# Side-chain changes in a minibinder against restriction endonuclease subunit S

The target was restriction endonuclease subunit S from *Thiolapillus* sp., possibly a single domain of it.

Target sequence: RMSGKEAKAVVPKLRFPEFREAGAWEEKEVGEIFKVTRGEVLSMRLVSDMPSETTPYPVYSSQTKNNGLSGYYSDFLYENAITWTTDGANAGDVNYRPGKFYCTNVCGVLINNDGYANVFIAELLNTITRKHVSYIGNPKLMNGVMAKIKIILPPLPEQQKIAHCLSSLDEVIGLQAKKVQALKQHK

Starting binder sequence: DEDESDEEKRKRALKDFREAFKNPDGLEDARESLKEVLNNADFSPDVLDLFVEFAIVAEEELKKIKKKS

Predicted complex (target, then binder):
């Protein structure tokens, strides 16, 4: 066993019954799991405030409002990926972005098409990333630093179960928010 | 309050999360409260346990909502 790298394994105290015998959660680096990349510059003229048939794809950027949602656009860069804010007051903020989306060049992007890009991993990263932000000058969490962050995570099927529960919750929240907003419009 | 142990904070957070499913406006607040609790904790095995417990609670409560539809 190599002595130059500490492997960490954690057995959770509570698990879904189907994962009682799945073994320990194991430590991995973000860069071992994900392709680490970034968004692209986008002209504000091309971004609509509301989705439509011609602009169906959300655009994400660095603001905290609406989890970084800036509007809608006619094309997309990524699908089912994790973004984080690389620069500014919100550096280190991590979000899972389901479906096809565009994001601007102040977003880093974590890509994995085998299921590791999910809401659970995004939330887990949020418990970690802020201590890795550099506060020399403008706050930053650069791609190279993100890639070396270590996370402790279960086997993929257990991740998918946890992520499905959280994603289902987010879907219900979205539907209820629309219902509440519609009721408020009748005032 | 500030004298509350980590275990007491965990229990209160889970209680508040479960109760939020009973309030039509409360689910979004519960989701943000979950994020705040997790983001304010130092990363540790206890945080991983909390993720699992929140996921279990979410499944239980979401099944109740789907059963009513």
């Amino acid at each position: 066993r190599m002595s130059g790298k500490e492997a960490k394994a954690v057995v959770p105290k509570l698990r879904f019954p189907e994962f009682r015998e799945a073994g320990a959660w194991e430590e991995k680096e973000v860069g071992e799991i994900f392709k680490v990349t970034r968004g692209e510059v986008l002209s504000m003229r091309l971004v609509s405030d509301m989705p439509s048939e011609t602009t169906p794809y959300p655009v994400y950027s660095s603001q905290t409002k609406n989890n970084g949602l800036s509007g809608y656009y006619s094309d997309f860069l990524y699908e089912n990926a994790i973004t984080w804010t690389t620069d500014g007051a919100n550096a280190g903020d991590v979000n899972y972005r389901p479906g096809k989306f565009y994001c601007t060049n102040v977003c880093g992007v974590l890509i994995n098409n085998d299921g590791y890009a999910n809401v659970f991993i995004a939330e887990l990263l949020n418990t970690i990333t802020r201590k890795h932000v550099s506060y020399i000058g403008n706050p930053k969490l650069m791609n190279g630093v993100m890639a070396k962050i270590k996370i402790i995570l279960p086997p993929l099927p257990e991740q998918q179960k946890i992520a499905h529960c959280l994603s289902s919750l987010d879907e219900v929240i979205g539907l209820q928010a629309k219902k509440v907003q519609a009721l408020k419009q009748h005032k | 309050d500030e004298d509350e142990s980590d275990e007491e904070k965990r229990k209160r957070a889970l209680k508040d999360f479960r109760e939020a499913f009973k309030n039509p406006d409360g689910l979004e607040d519960a989701r943000e409260s979950l994020k705040e609790v997790l983001n304010n904790a130092d990363f540790s095995p206890d945080v991983l346990d909390l993720f699992v417990e929140f996921a279990i609670v979410a499944e239980e409560e979401l099944k109740k909502i789907k059963k009513k539809s």

Every structure and binding effect reported here was predicted by computation rather than measured.

## Variant 1

Changing binder arginine 31 to glutamine, alanine 55 to glycine and leucine 62 to phenylalanine made predicted binding much weaker than in the parent (the best design so far, initially the starting binder). No reliable pose emerged. The parent's Arg31 had formed salt bridges with target Glu123 and Asp170, which glutamine cannot make, and glycine may have destabilized the binder's third helix.

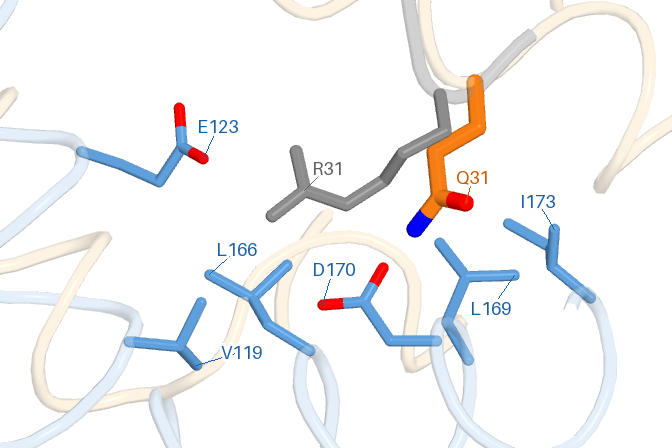
Arginine 31 (gray) to glutamine (orange), overlaid on the parent's pose, with target residues including Glu123 and Asp170 in blue. Throughout, dashed lines are the polar contacts of just the one model drawn; a bond that most other predictions lack is treated as absent in the text.

## Variant 2

Together, aspartate 46 to asparagine, leucine 48 to glutamate and aspartate 49 to glutamate were predicted to be neutral, and the parent was kept. Binder position 46 lost its salt bridge to target Lys13, but Glu49 preserved the hydrogen bond to that residue's backbone. Binder Glu48 left target Val10 while still lying against Trp25 and Ile152, suggesting some tolerance at the start of helix 3.

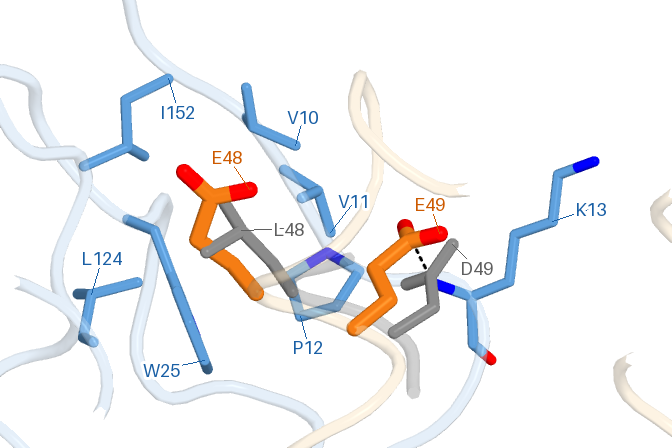
Leucine 48 and aspartate 49 to glutamate, near target Lys13, Trp25 and Ile152.

## Variant 3

The predicted effect of leucine 27 to threonine, arginine 31 to lysine and lysine 35 to histidine, all in helix 2, was negative. Binder Thr27 added a contact with target Gln176, but Lys31 bridged to neither target Glu123 nor Asp170. Keeping a positive charge at position 31 did not guarantee those pairings.

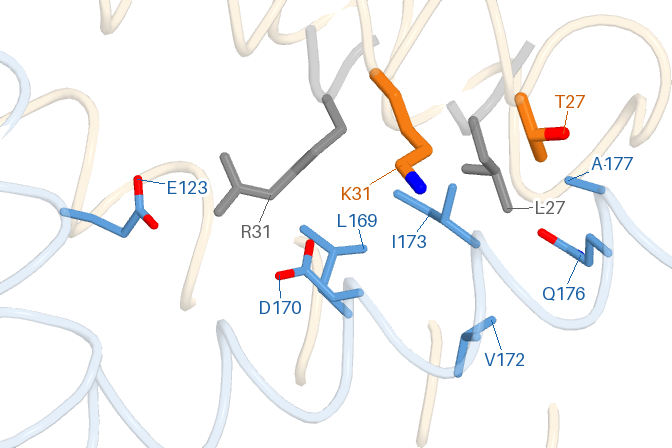
Arginine 31 to lysine and leucine 27 to threonine, near target Glu123, Asp170 and Ile173.

## Variant 4

Changing leucine 38 to phenylalanine, phenylalanine 43 to methionine, phenylalanine 51 to lysine and leucine 62 to glycine was predicted to weaken binding greatly. The binder could not be placed with confidence. Its Phe51 had rested against target Phe120 and Leu124, where burying a charge would probably be costly, and glycine could not replace Leu62 against target Leu169 and Val172.

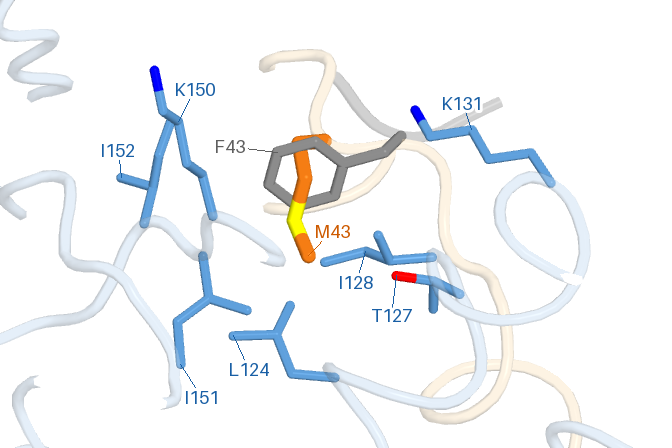
Phenylalanine 43 to methionine, overlaid on the parent's pose, near target Leu124, Ile128 and Ile152.

## Variant 5

Predicted binding was far weaker with leucine 48 to phenylalanine, glutamate 53 to lysine and glutamate 59 to arginine. The modelled complex was too uncertain to assign contacts. In the parent, Glu59 had paired with target Lys161, so reversing its charge may have turned attraction into repulsion.

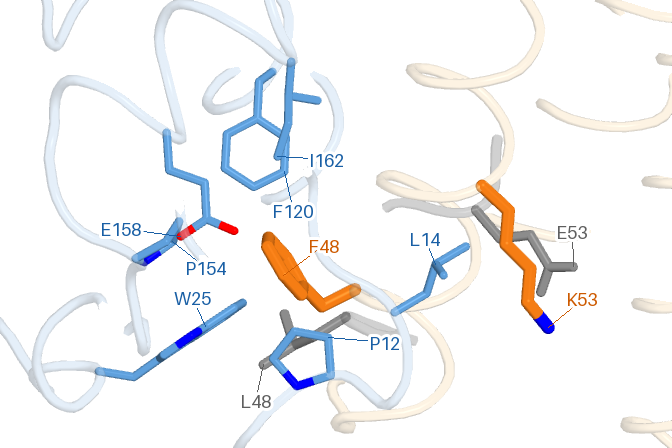
Leucine 48 to phenylalanine and glutamate 53 to lysine, near target Leu14 and Trp25.

## Variant 6

The combination of arginine 31 to phenylalanine, alanine 55 to isoleucine and leucine 62 to lysine was predicted to be highly deleterious. No dependable binding mode was found. Binder Phe31 could not form salt bridges, and Lys62 put a charge where leucine had met target Leu169 and Val172. The role of binder Ile55 could not be separated from these.

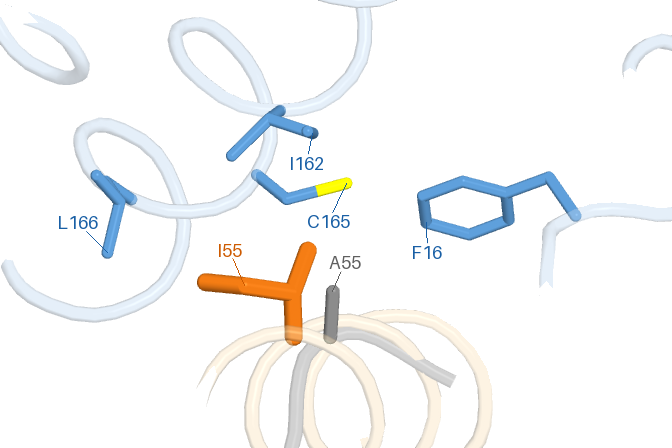
Alanine 55 to isoleucine, near target Phe16, Ile162, Cys165 and Leu166.

## Variant 7

Changing leucine 27 to isoleucine, glutamate 28 to aspartate and arginine 31 to tyrosine was predicted to weaken binding. All three new side chains still touched target Ile173, and Tyr31 also retained target Leu169. The salt bridges to target Glu123 and Asp170 disappeared, suggesting that nonpolar contact alone was a poor substitute for arginine.

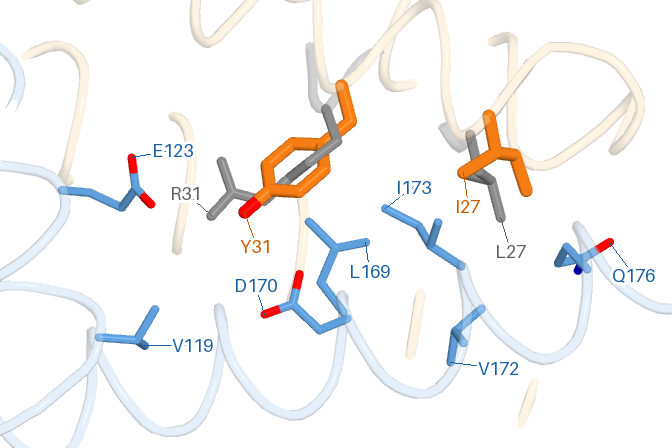
Arginine 31 to tyrosine and leucine 27 to isoleucine, near target Glu123, Asp170 and Ile173.

## Variant 8

Leucine 27 to lysine, aspartate 49 to tyrosine and glutamate 53 to phenylalanine had a large negative predicted effect. The binder's placement was unresolved. Its Leu27 had contacted target Ile173, while Asp49 and Glu53 had lain along target Lys13 and Leu14. Bulky rings may have suited that positively charged loop less well than the acids did.

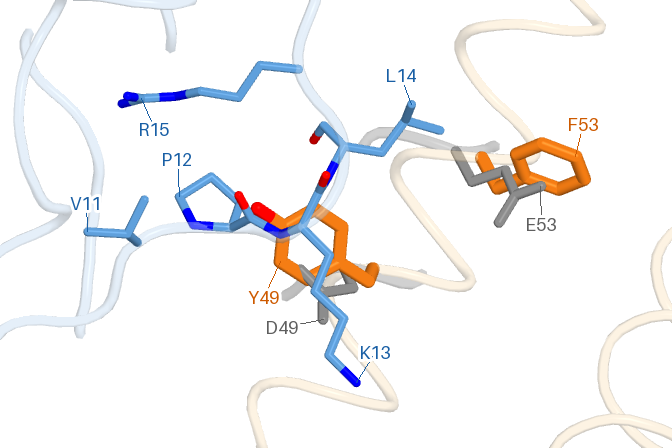
Aspartate 49 to tyrosine and glutamate 53 to phenylalanine, overlaid on the parent's pose, near target Lys13, Leu14 and Arg15.

## Variant 9

With phenylalanine 21 to tyrosine, proline 24 to valine, phenylalanine 51 to tyrosine and glutamate 53 to glutamine, predicted binding was weaker. Binder Tyr51 gained a hydrogen bond to target Glu123. However, binder positions 17 and 21 lost target Leu169, and Leu27 lost target Ile173. This loss of nonpolar packing may have outweighed the new bond.

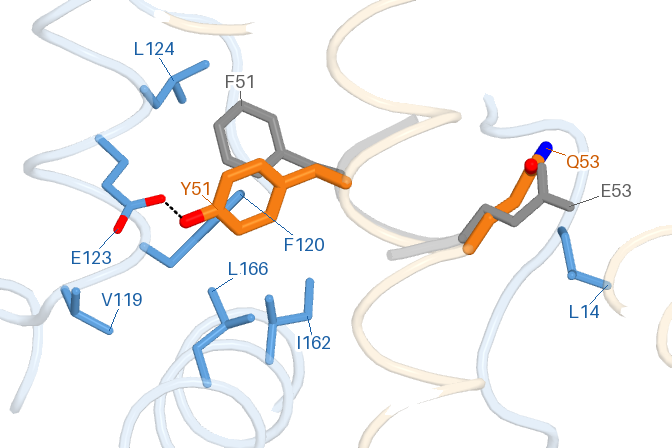
Phenylalanine 51 to tyrosine and glutamate 53 to glutamine, near target Leu14, Phe120 and Glu123.

## Variant 10

Changing glycine 26 to asparagine, glutamate 28 to lysine and proline 45 to glutamate was predicted to strengthen binding, and this variant became the parent. The contacts offered little explanation. Binder Asn26 made no lasting contact, while Lys28 and Glu45 met target Ile173 and Val10, respectively, as their predecessors had. Elsewhere, binder Leu48 newly reached target Leu124.

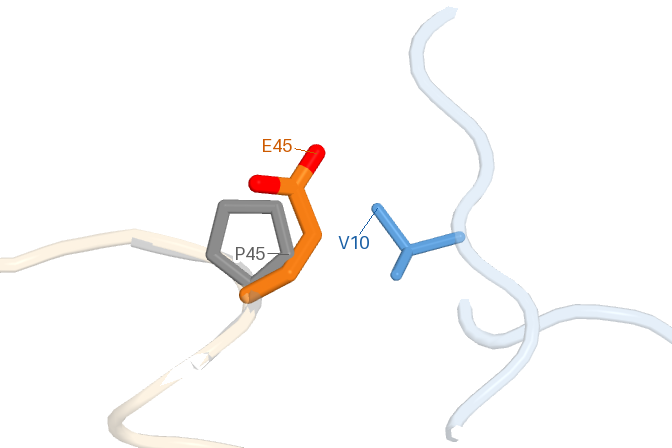
Proline 45 to glutamate, beside target Val10.

## Variant 11

Leucine 27 to phenylalanine, aspartate 49 to arginine and glutamate 53 to glutamine were together predicted to be strongly deleterious. Binder Phe27 spread from target Ile173 onto Val172 and Gln176, and Gln53 stayed against target Leu14. Binder Arg49, however, lost the hydrogen bond to the backbone of target Lys13. Glutamate had preserved that bond in variant 2, suggesting a preference for an acidic acceptor.

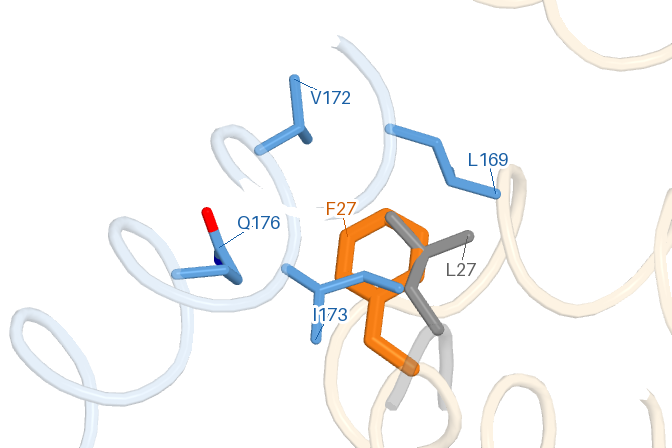
Leucine 27 to phenylalanine, near target Val172, Ile173 and Gln176.

## Variant 12

Predicted binding was much weaker after changing leucine 48 to phenylalanine, glutamate 53 to valine and alanine 55 to methionine. Without a trustworthy pose, the cause remained uncertain. Binder Leu48 had fitted among target Trp25, Leu124 and Ile152, where phenylalanine, also present in variant 5, may have been too bulky.

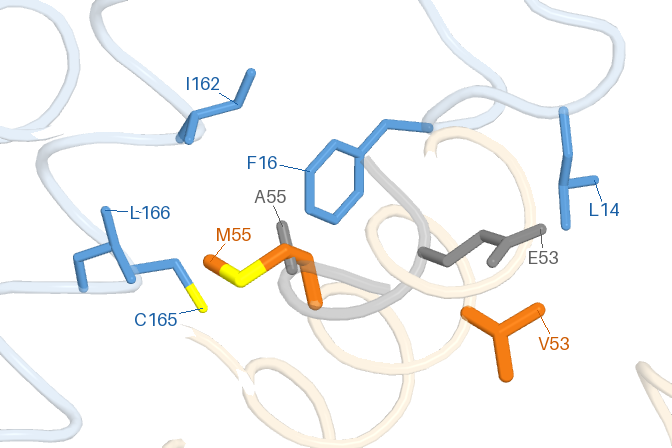
Alanine 55 to methionine and glutamate 53 to valine, near target Leu14, Phe16 and Ile162.

## Variant 13

For glutamate 45 to tyrosine, leucine 48 to isoleucine, phenylalanine 51 to valine and glutamate 53 to aspartate, the predicted effect was strongly negative. Binder Val51 kept target Phe120 but no longer reached Glu123, Leu124 or Thr127. Binder Tyr45 left target Val10, and Asp53 only grazed target Leu14. The shorter side chains at 51 and 53 probably left the interface underfilled.

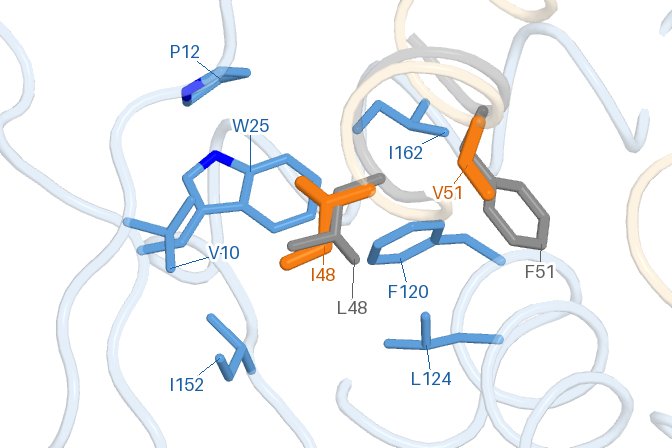
Leucine 48 to isoleucine and phenylalanine 51 to valine, near target Trp25, Phe120 and Leu124.

## Variant 14

The combination of aspartate 25 to glutamate, phenylalanine 51 to tyrosine and alanine 55 to leucine was predicted to be beneficial and was carried forward. Binder Leu55 kept target Phe16 and Ile162 and extended to Leu166. Binder Tyr51 hydrogen-bonded to target Glu123, and Glu25 traded a hydrogen bond with target Gln176 for contact with Val180.

Fuller packing may have offset the loss of binder Arg31's bridge to target Asp170. Tyr51 had also appeared in variant 9, so it did not ensure a gain.

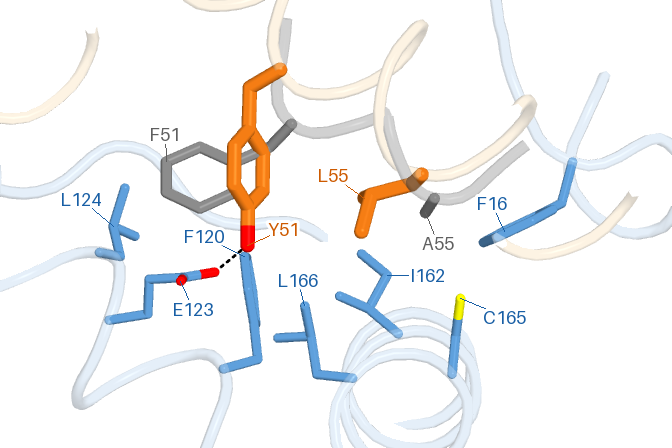
Phenylalanine 51 to tyrosine and alanine 55 to leucine, near target Phe16, Glu123 and Leu166.

## Variant 15

Changing asparagine 39 to tyrosine, isoleucine 56 to aspartate and leucine 62 to glutamine was predicted to weaken binding sharply. Binder Ile56 had covered target Leu14, Arg15 and Phe16, whereas aspartate merely brushed Phe16. Binder Gln62 kept target Ser168 but lost Leu169 and Val172. Polar side chains appeared poorly matched to both largely hydrophobic patches.

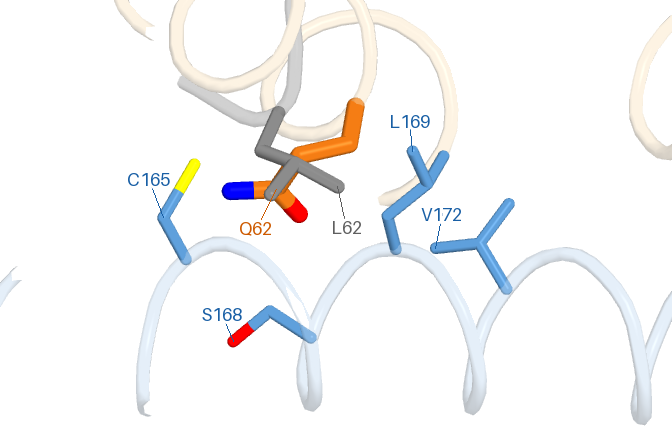
Leucine 62 to glutamine, near target Ser168, Leu169 and Val172.

## Variant 16

Predicted binding was stronger with asparagine 39 to lysine, asparagine 40 to lysine, aspartate 42 to valine and valine 52 to leucine, giving a new parent. Binder Val42 engaged target Ile128 where aspartate had made no stable contact, and Lys39 settled against target Thr127. Binder Lys40 stayed uninvolved, while Leu52 retained target Pro12, Leu14 and Trp25. Added packing from helix 2 plausibly helped, although no change was tested alone.

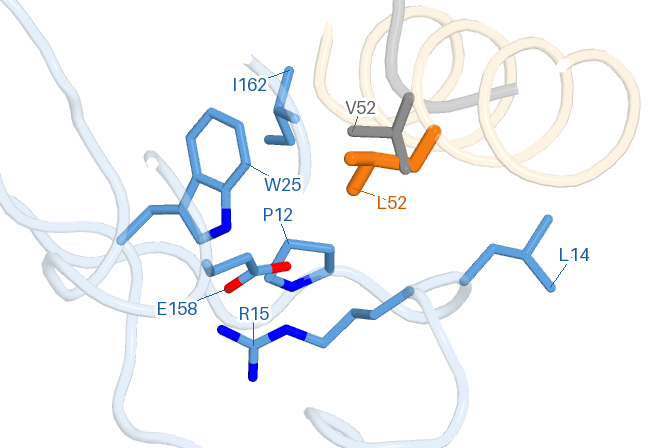
Valine 52 to leucine, near target Pro12, Leu14 and Trp25.

## Variant 17

Lysine 28 to arginine, leucine 34 to alanine, leucine 55 to tyrosine and lysine 66 to arginine made predicted binding far weaker. Binder Tyr55 gained target Phe120 and lost Cys165, while binder Leu38 lost its own contact with Phe120, suggesting that the ring crowded the pocket. Binder Ala34 also gave up marginal contacts with target Leu166 and Leu169.

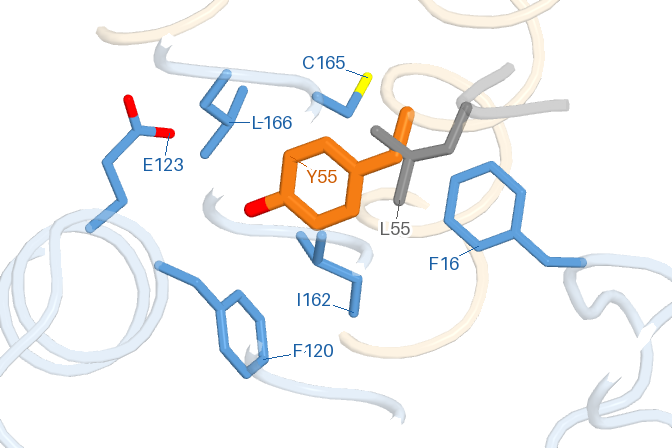
Leucine 55 to tyrosine, near target Phe16, Phe120 and Cys165.

## Variant 18

The predicted effect of arginine 31 to lysine, leucine 34 to valine, leucine 38 to methionine and glutamate 59 to glutamine was negative. This time binder Lys31 kept the bridges to target Glu123 and Asp170, but it lost Leu166. Binder Met38 matched leucine's contacts, while Gln59 replaced the salt bridge to target Lys161 with a hydrogen bond. Reduced packing and charge pairing may both have contributed.

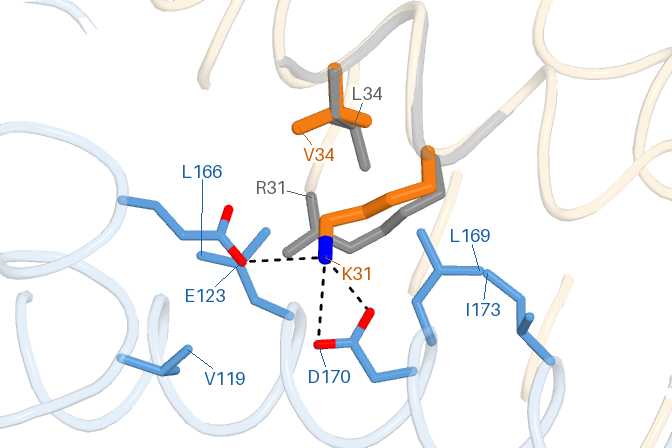
Arginine 31 to lysine and leucine 34 to valine, near target Glu123, Leu166 and Asp170.

## Final design and target preferences

Variant 16 was the best design overall, combining the changes from variants 10, 14 and 16. Its predicted binding was much stronger than that of the starting binder, and its interface was modelled with confidence.

Final binder sequence: DEDESDEEKRKRALKDFREAFKNPENLKDARESLKEVLKKAVFSEDVLDLYLEFLIVAEEELKKIKKKS

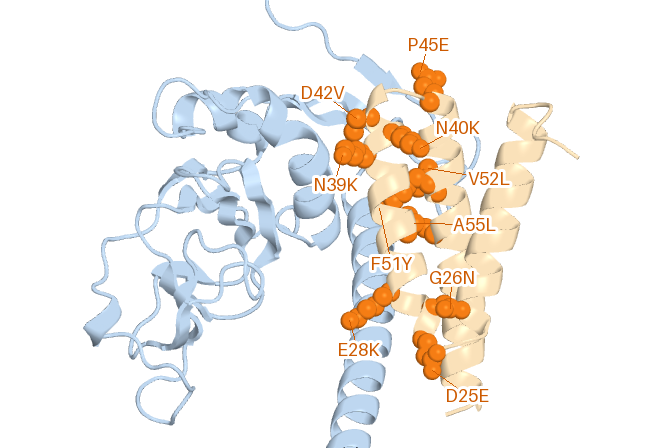
The final complex, with the target pale blue, the binder pale orange and side chains that differ from the start as orange spheres.

The predictions favored a well-filled hydrophobic interface, although grouped changes made each positional preference an inference. At its center were binder Leu38 and an aromatic residue at 51 against target Phe120, and Leu55 among target Phe16, Ile162, Cys165 and Leu166. Aliphatic side chains at binder positions 52 and 56 suited the target's Pro12 to Phe16 loop. Binder Phe21, Leu27 and Leu62 gathered around target Leu169, and Val42 extended the interface to target Ile128.

Among polar contacts, the predictions favored arginine at binder position 31 facing target Glu123 and Asp170, an acid at 49 for the backbone of target Lys13, and glutamate at 59 for target Lys161. They disfavored variants that replaced Arg31, reversed the charge at 49 or 59, put a small or charged residue at 51, made 56 or 62 polar, or placed an aromatic ring at 48 or 55.